# Mutational Analysis of a Helical Minibinder against an SRPBCC Family Protein

## The target and its site

The target is an SRPBCC family protein from Anaeromyxobacter, and the sequence used may be a single domain of it. Proteins of this superfamily typically share a fold in which a β-sheet wraps around a long helix. All structures and binding outcomes in this document are computed predictions, not experimental measurements, and whether any of these designs really binds is unknown.

Target sequence: MPRRMFPRANGARSERPAEGDPELGSGRSGSPVRVTISTHIDAAAEQVLALYADPARWPTIFPATIVAARVVRAEGGELVVEVQHRREGKVPNRLRQVSPTCLALEESKRRYDATFVSEFIPEPGGMRYTLHGAVRMKGAYRLLSPFLRPVMRAPMRRYAVEPLRAAAEQEASAARRS

The binder is a minibinder of 70 residues built from three helices.

Starting binder sequence: EEEEEASFSMDGMIKMMLSRLVKYMKKHKISPKTFIKGLIKLAKDPKNRKELLEFAKELKKAAKEFYKKQ

Folding the sequences together gives this model.
């Protein structure tokens, strides 16, 4: 096996890579790069979902990155949200509920497709929040794909997961005091 | 540093990835100018020409910023 250093590991896959890995060759070059982050939140799952599903609240939840967010269209269970970023212009995003416990946020541009799925699952003491990021670079920008995973993880945690957790726990704490 | 918003801010991430690509090229002794010339030759196919030239322009800008800090 000239290319196979680990026949058991590579041979255990149902599909033999003929031309190389998805990152190297013609095989699976269109596959997205995926990053998943999970955390516990001391709040009810449906309450955290409701908080995230309201774009009018995004500037308050994510103040480091979002200046404004406005629903500009609502159709077929999907919201088109015009998001103003602190350092960048306005970016349209599509928000939809894909199951009772999952919301999908999508941005599709010439250079990339990006999907962020938020999963809100009850667990003892509150809920499990899981953020699934999936980004597929397009055209020549696929040359950037090897750097995508290390570039995604820290911002996803710092600017999405942690701020949502903080906002949700603050609301839950305030509700208990009332 | 470019702040990355979880839902939407991909422009900052692309800028960071371009910077990492330039750093990779320096580590492996790959000239960005030579690489960009290669991209332009590949842009002979009109189907992908606009995207290849746009990428080459952004890579050239990232390389200029990287070496200016040296």
């Amino acid at each position: 096996m000239p290319r196979r250093m680990f026949p058991r590991a590579n041979g255990a896959r149902s599909e033999r890579p003929a031309e190389g890995d998805p990152e190297l060759g013609s095989g699976r070059s269109g596959s997205p790069v995926r990053v998943t982050i999970s955390t516990h939140i001391d709040a009810a799952a449906e309450q955290v979902l409701a908080l995230y599903a309201d774009p009018a609240r995004w500037p308050t939840i994510f103040p480091a990155t979002i200046v404004a967010a406005r629903v500009v269209r609502a159709e077929g269970g999907e919201l088109v949200v015009e998001v103003q970023h602190r350092r960048e212009g306005k970016v349209p995003n599509r928000l939809r509920q894909v199951s009772p416990t999952c919301l999908a946020l999508e941005e599709s541009k010439r250079r990339y497709d990006a999907t962020f799925v938020s999963e809100f699952i009850p667990e003892p003491g509150g809920m499990r929040y899981t953020l699934h990021g999936a980004v597929r670079m397009k055209g020549a920008y696929r040359l950037l794909s090897p750097f995508l995973r290390p570039v995604m993880r820290a911002p996803m945690r710092r600017y999405a997961v942690e701020p949502l957790r903080a906002a949700a726990e603050q609301e839950a704490s305030a509700a208990r005091r009332s | 540093e470019e702040e990355e918003e979880a839902s939407f801010s991909m422009d900052g991430m692309i800028k960071m990835m371009l910077s990492r690509l330039v750093k990779y090229m320096k580590k492996h002794k790959i000239s960005p100018k030579t690489f960009i010339k290669g991209l332009i030759k590949l842009a002979k196919d009109p189907k992908n020409r606009k995207e290849l030239l746009e990428f080459a322009k952004e890579l050239k800008k990232a390389a200029k910023e990287f070496y200016k800090k040296q």

The site combines two surfaces. One is a largely hydrophobic helical stretch of the target, running from Ala140 through Leu143, Leu144, Phe147 and Val151 to Tyr159. The other is formed by neighbouring strands and loops and carries charge, with Glu88 on one side and Arg110 and Arg111 on the other. Binder helix 1 lies along both surfaces, while helix 3 covers Arg110, Arg111 and the start of the target helix. The starting design is the first reference.

## Phenylalanine 55 to tyrosine

The mutation of phenylalanine 55 to tyrosine makes the modelled interaction much weaker, and the reference stays. In the reference, Phe55 on helix 3 packs against the target's Ala140, Tyr141, Leu143 and Leu144. Tyr55 keeps the first three contacts but loses Leu144, and its backbone gains a hydrogen bond to Tyr141. The added hydroxyl probably sits poorly in such hydrophobic surroundings, although the modest change in contacts does not fully explain so large a loss.

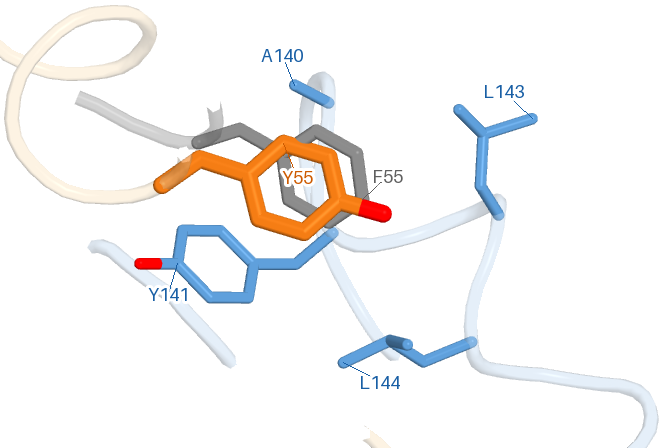
Close-up of phenylalanine 55 to tyrosine, with the old side chain in gray, the new one in orange and the target's Ala140, Tyr141, Leu143 and Leu144 in blue. Only one of the repeated predictions is pictured each time, with dashes for its possible hydrogen bonds; some don't hold up in repeat predictions, and the text doesn't count them.

## Leucine 21 to tyrosine

With leucine 21 mutated to tyrosine, the modelled interaction stays about as strong as before, so the reference is kept. Residue 21 lies on helix 1, where leucine packs on the target's Leu144 and Phe147. Tyrosine touches the same two residues. Its aromatic ring can presumably replace the leucine's hydrophobic contact, leaving little net effect.

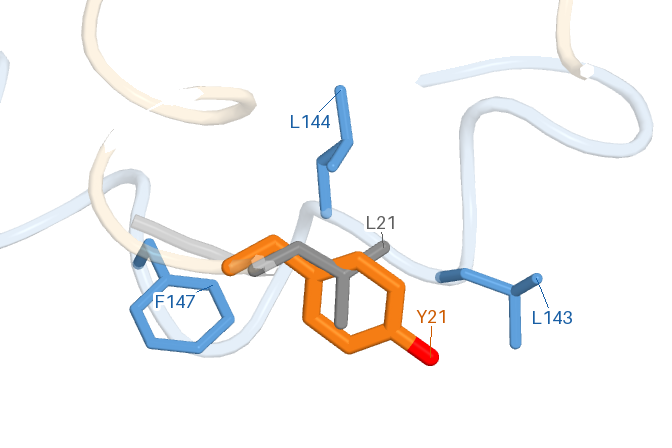
Close-up of leucine 21 to tyrosine, with the target's Leu143, Leu144 and Phe147.

## Methionine 10 to isoleucine, with tyrosine 24 to tryptophan

This mutant joins methionine 10 to isoleucine with tyrosine 24 to tryptophan, and its modelled interaction is practically unchanged; the reference stands. Both positions are on helix 1. Met10 packs on the target's Tyr112, Ala114 and Val135, and Ile10 keeps all but Ala114. At position 24, one aromatic residue replaces another and still packs on Phe147. Each mutation preserves hydrophobic character, which may be why the pair has little effect, though opposing effects could also cancel.

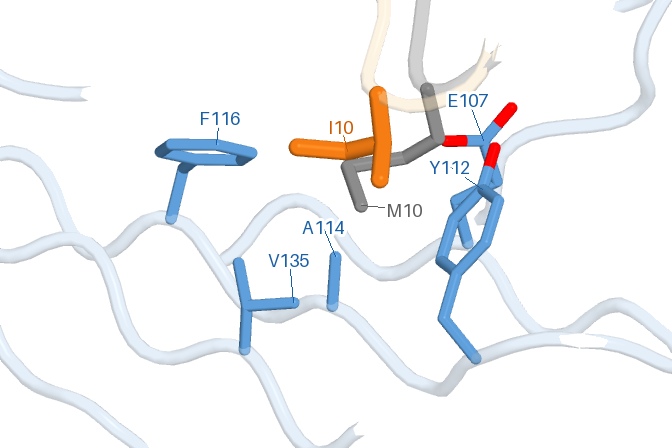
Close-up of methionine 10 to isoleucine, with the target's Glu107, Tyr112, Ala114, Phe116 and Val135.

## Methionine 17 to valine

Changing methionine 17 to valine leaves a much weaker modelled interaction, and the mutant is dropped. Met17, on helix 1, reaches the target's Met137 as well as Leu144, Phe147, Leu148 and Val151. Val17 still meets the four helical residues but no longer Met137. The shorter side chain probably fills less of this hydrophobic surface. A new salt bridge between the binder's Asp11 and the target's Lys109 does not make up for it.

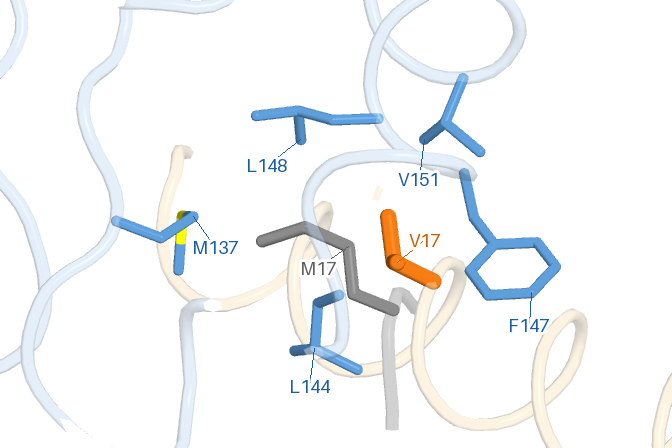
Close-up of methionine 17 to valine, with the target's Met137, Leu144, Phe147, Leu148 and Val151.

## Alanine 6 to glutamate

For alanine 6 to glutamate, the modelled interaction is essentially the same as the reference, which is retained. Residue 6 belongs to the loop before helix 1, and alanine makes no lasting contact with the target there. Glutamate only grazes Tyr159. A side chain this peripheral, charged or not, likely has little to contribute.

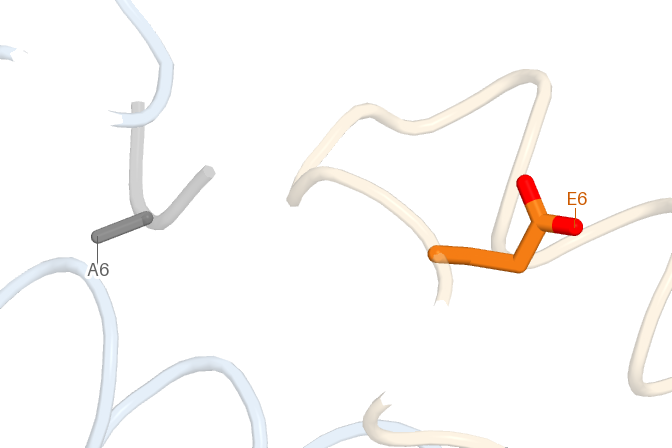
Close-up of alanine 6 to glutamate, with the old binder laid onto the new pose and no target residue near enough to be drawn.

## Glutamate 5 to leucine

Glutamate 5 to leucine yields a modelled interaction of about equal strength, and the reference does not change. In the same loop, Glu5 makes only marginal contact with the target's Thr65 and Tyr159. Leu5 packs more firmly on Tyr159, as a hydrophobic side chain might. The extra contact brings no visible gain, perhaps because it lies at the edge of the interface.

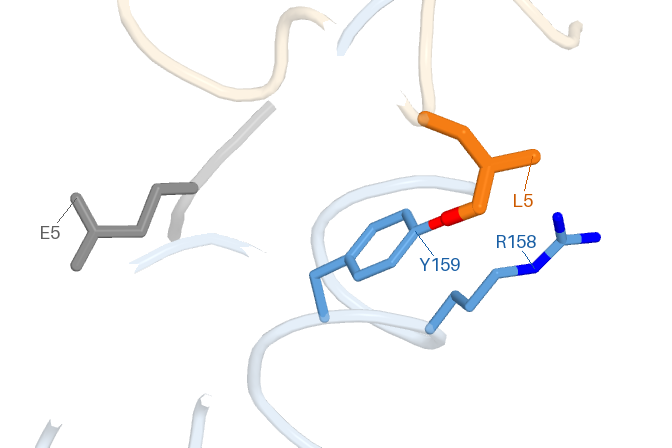
Close-up of glutamate 5 to leucine, with the old binder laid onto the new pose and the target's Arg158 and Tyr159.

## Phenylalanine 55 to glutamine

When phenylalanine 55 becomes glutamine, the modelled interaction turns much weaker, and the mutant is not carried forward. The phenylalanine's packing on Ala140, Tyr141, Leu143 and Leu144 has no dependable replacement, since the model does not place this mutant's interface with confidence. Glutamine is polar and lacks an aromatic ring, so it is probably a poor partner for the target's two leucines.

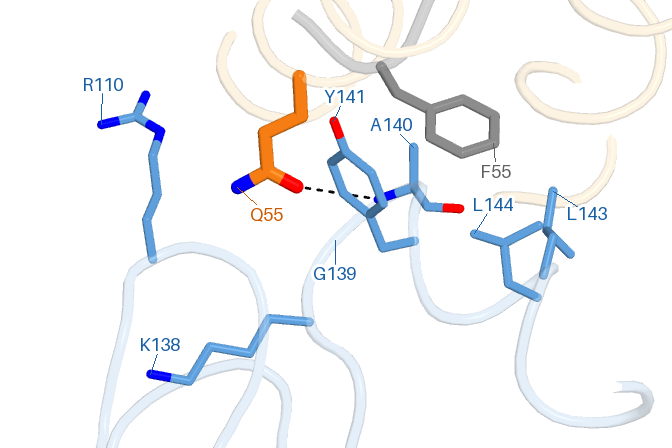
Close-up of phenylalanine 55 to glutamine, with the target's Arg110, Lys138, Gly139, Ala140, Tyr141, Leu143 and Leu144.

## Isoleucine 14 to tyrosine, with glutamate 58 to alanine

Isoleucine 14 to tyrosine and glutamate 58 to alanine are made together, and the modelled interaction becomes much weaker; the reference remains. Ile14 on helix 1 packs on the target's Arg111, Tyr112, Met137 and Tyr141. Glu58 on helix 3 forms a salt bridge with Arg111 and a hydrogen bond to Tyr141. Alanine can do neither, and tyrosine is bulkier than isoleucine, so either mutation could be harmful. The mutant has no reliable predicted pose, and the two effects cannot be separated.

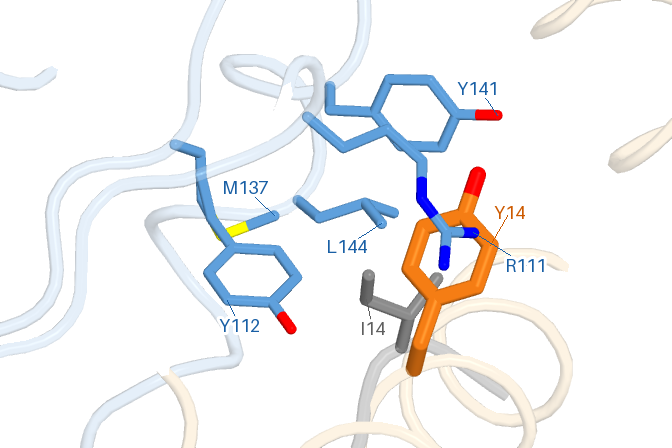
Close-up of isoleucine 14 to tyrosine, with the mutant laid onto the earlier design's pose and the target's Arg111, Tyr112, Met137, Tyr141 and Leu144.

## Glutamate 51 to serine

Glutamate 51 to serine makes the modelled interaction stronger, and this mutant becomes the new reference. On helix 3, Glu51 packs on the target's Arg110 but forms no salt bridge with it. The serine side chain instead hydrogen-bonds to the backbone of Ala140. A small polar group that finds a definite partner is a plausible reason for the gain, while the binder's Glu54 is still available to pair with Arg110.

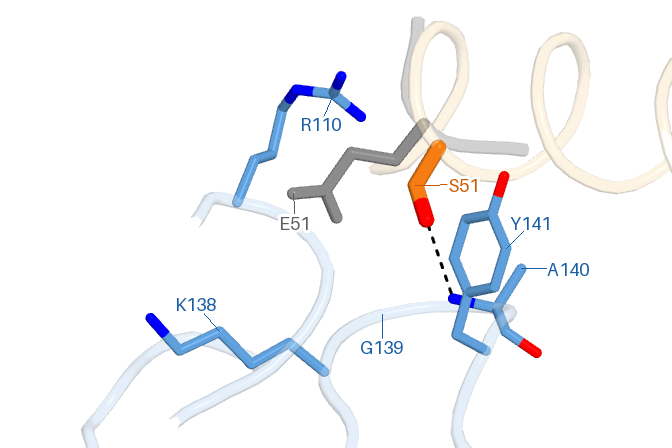
Close-up of glutamate 51 to serine, with the target's Arg110, Lys138, Gly139, Ala140 and Tyr141.

## Serine 9 to histidine, with isoleucine 14 to phenylalanine

Combining serine 9 to histidine with isoleucine 14 to phenylalanine gives a much weaker modelled interaction, so the serine 51 reference stays. Ser9, in the loop before helix 1, packs on the target's His85 and Glu88 and hydrogen-bonds to Glu88; His9 has no lasting contact. Phe14 keeps Arg111 and Tyr141 and gains Leu144, but loses Tyr112 and Met137. The binder also shifts on the target, and Asp11 loses its salt bridge with Arg111. The larger side chains may force this shift, but the share of each is unknown.

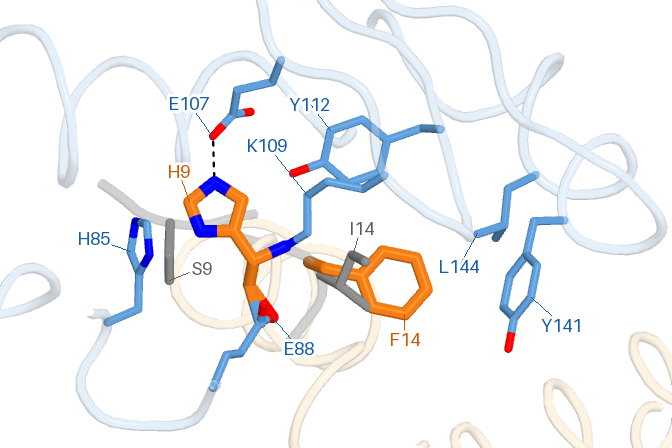
Close-up of serine 9 to histidine and isoleucine 14 to phenylalanine, with the old binder laid onto the new pose and the target's His85, Glu88, Glu107, Lys109, Tyr112, Tyr141 and Leu144.

## Arginine 20 to serine, with tyrosine 24 to phenylalanine

The double mutant with arginine 20 to serine and tyrosine 24 to phenylalanine shows no real change in modelled interaction, and the reference is kept. On helix 1, Arg20 packs on the target's Phe147 and Val151, whereas Ser20 reaches only Phe147. Phe24 preserves the tyrosine's contact with Phe147. Arginine finds no charged partner here, which may explain why its loss costs little.

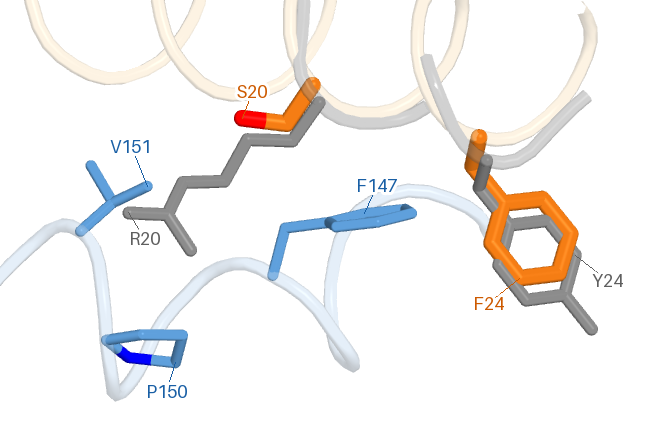
Close-up of arginine 20 to serine and tyrosine 24 to phenylalanine, with the target's Phe147, Pro150 and Val151.

## Threonine 34 to aspartate

Threonine 34 to aspartate has next to no effect on the modelled interaction, and the reference holds. This helix 2 residue makes no lasting contact with the target before or after the mutation. The added negative charge apparently lies too far away to matter.

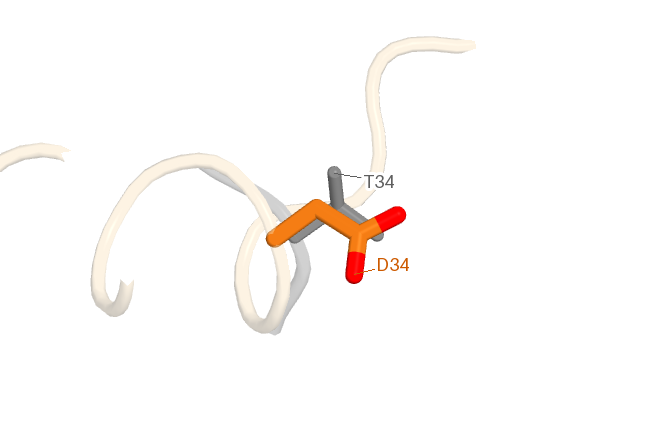
Close-up of threonine 34 to aspartate, with no target residue near enough to be drawn.

## Phenylalanine 55 to valine

Phenylalanine 55 to valine weakens the modelled interaction plainly, though less severely than tyrosine or glutamine did at this position, and the reference stays. Val55 still packs on the target's Ala140 and Tyr141 but no longer reaches Leu143 or Leu144. Elsewhere, the binder's Glu58 loses its salt bridge with Arg111. Valine is hydrophobic, so its smaller size is the likely shortcoming.

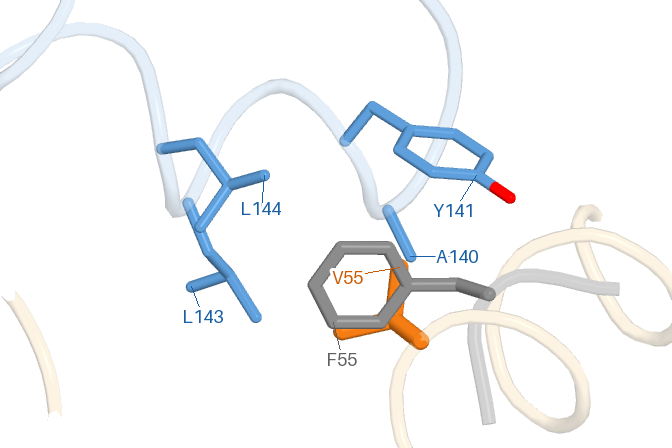
Close-up of phenylalanine 55 to valine, with the target's Ala140, Tyr141, Leu143 and Leu144.

## Methionine 13 to isoleucine, with glutamate 58 to aspartate

Methionine 13 to isoleucine and glutamate 58 to aspartate together produce a stronger modelled interaction, and both are carried forward in the new reference. Ile13, on helix 1, keeps the methionine's packing on the target's Val151 and Met152 and adds Pro155. Asp58 retains the salt bridge with Arg111 and the hydrogen bond to Tyr141, as its unchanged charge allows. The backbone of Glu54 also gains a hydrogen bond to Tyr141. Which mutation brings the improvement remains open.

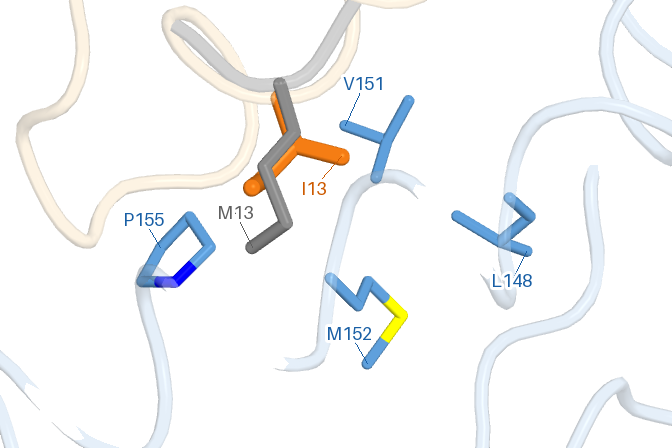
Close-up of methionine 13 to isoleucine, with the target's Leu148, Val151, Met152 and Pro155.

## Arginine 20 to leucine, with histidine 28 to glutamine

Arginine 20 to leucine, paired with histidine 28 to glutamine, leaves the modelled interaction roughly where it was, and the reference is not replaced. Leu20 packs on the target's Phe147 but not Val151, and Tyr24 loses its own contact with Phe147. Residue 28, also on helix 1, has no lasting target contact in either form. The contacts alone do not show why losing some packing costs so little.

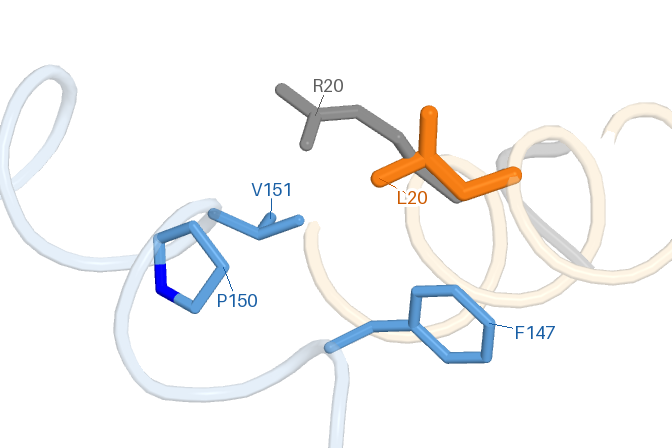
Close-up of arginine 20 to leucine, with the target's Phe147, Pro150 and Val151.

## The final design

The best design overall carries serine 51, isoleucine 13 and aspartate 58, and its modelled interaction is stronger than that of the starting design.

Final binder sequence: EEEEEASFSMDGIIKMMLSRLVKYMKKHKISPKTFIKGLIKLAKDPKNRKSLLEFAKDLKKAAKEFYKKQ

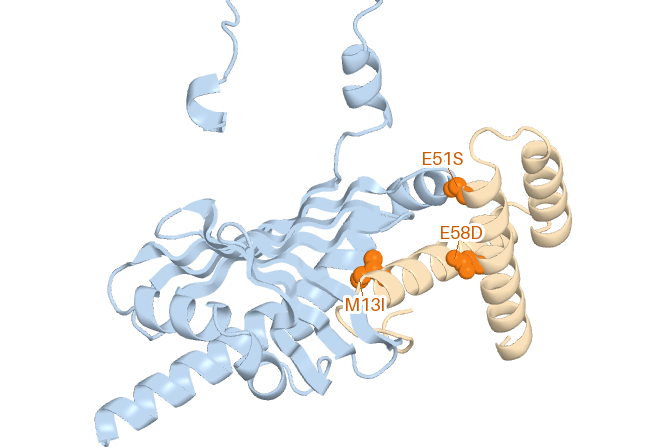
The whole final complex, with the target in pale blue, the binder in pale orange and the side chains that differ from the starting design as orange spheres.

## What this target wants from a binder

The predictions favour a large, purely hydrophobic aromatic residue at position 55, facing Ala140, Tyr141, Leu143 and Leu144. Tyrosine, glutamine and valine all weaken the modelled interaction there, which argues against an added hydroxyl, a polar side chain or a smaller one. Position 17 favours the long, flexible methionine over valine.

Around the target's arginines, the predictions favour a small hydrogen-bonding residue at position 51 and an acid at position 58. The second point is less certain, because alanine and aspartate at 58 were each tested alongside another mutation. Isoleucine at 13 is likewise supported only as part of a pair. At position 14, isoleucine looks safer than tyrosine or phenylalanine, and serine at 9 looks safer than histidine, but these losses also come from double mutants.

Other positions are more forgiving. Position 21 accepts leucine or tyrosine, and positions 10, 20 and 24 tolerate the changes tried, though only in combinations. Mutations at the edge, at positions 5, 6 and 34, have little predicted effect. The modelled interaction therefore seems to depend most on close hydrophobic packing along the target helix, supported by well-placed polar contacts near Arg111 and Ala140.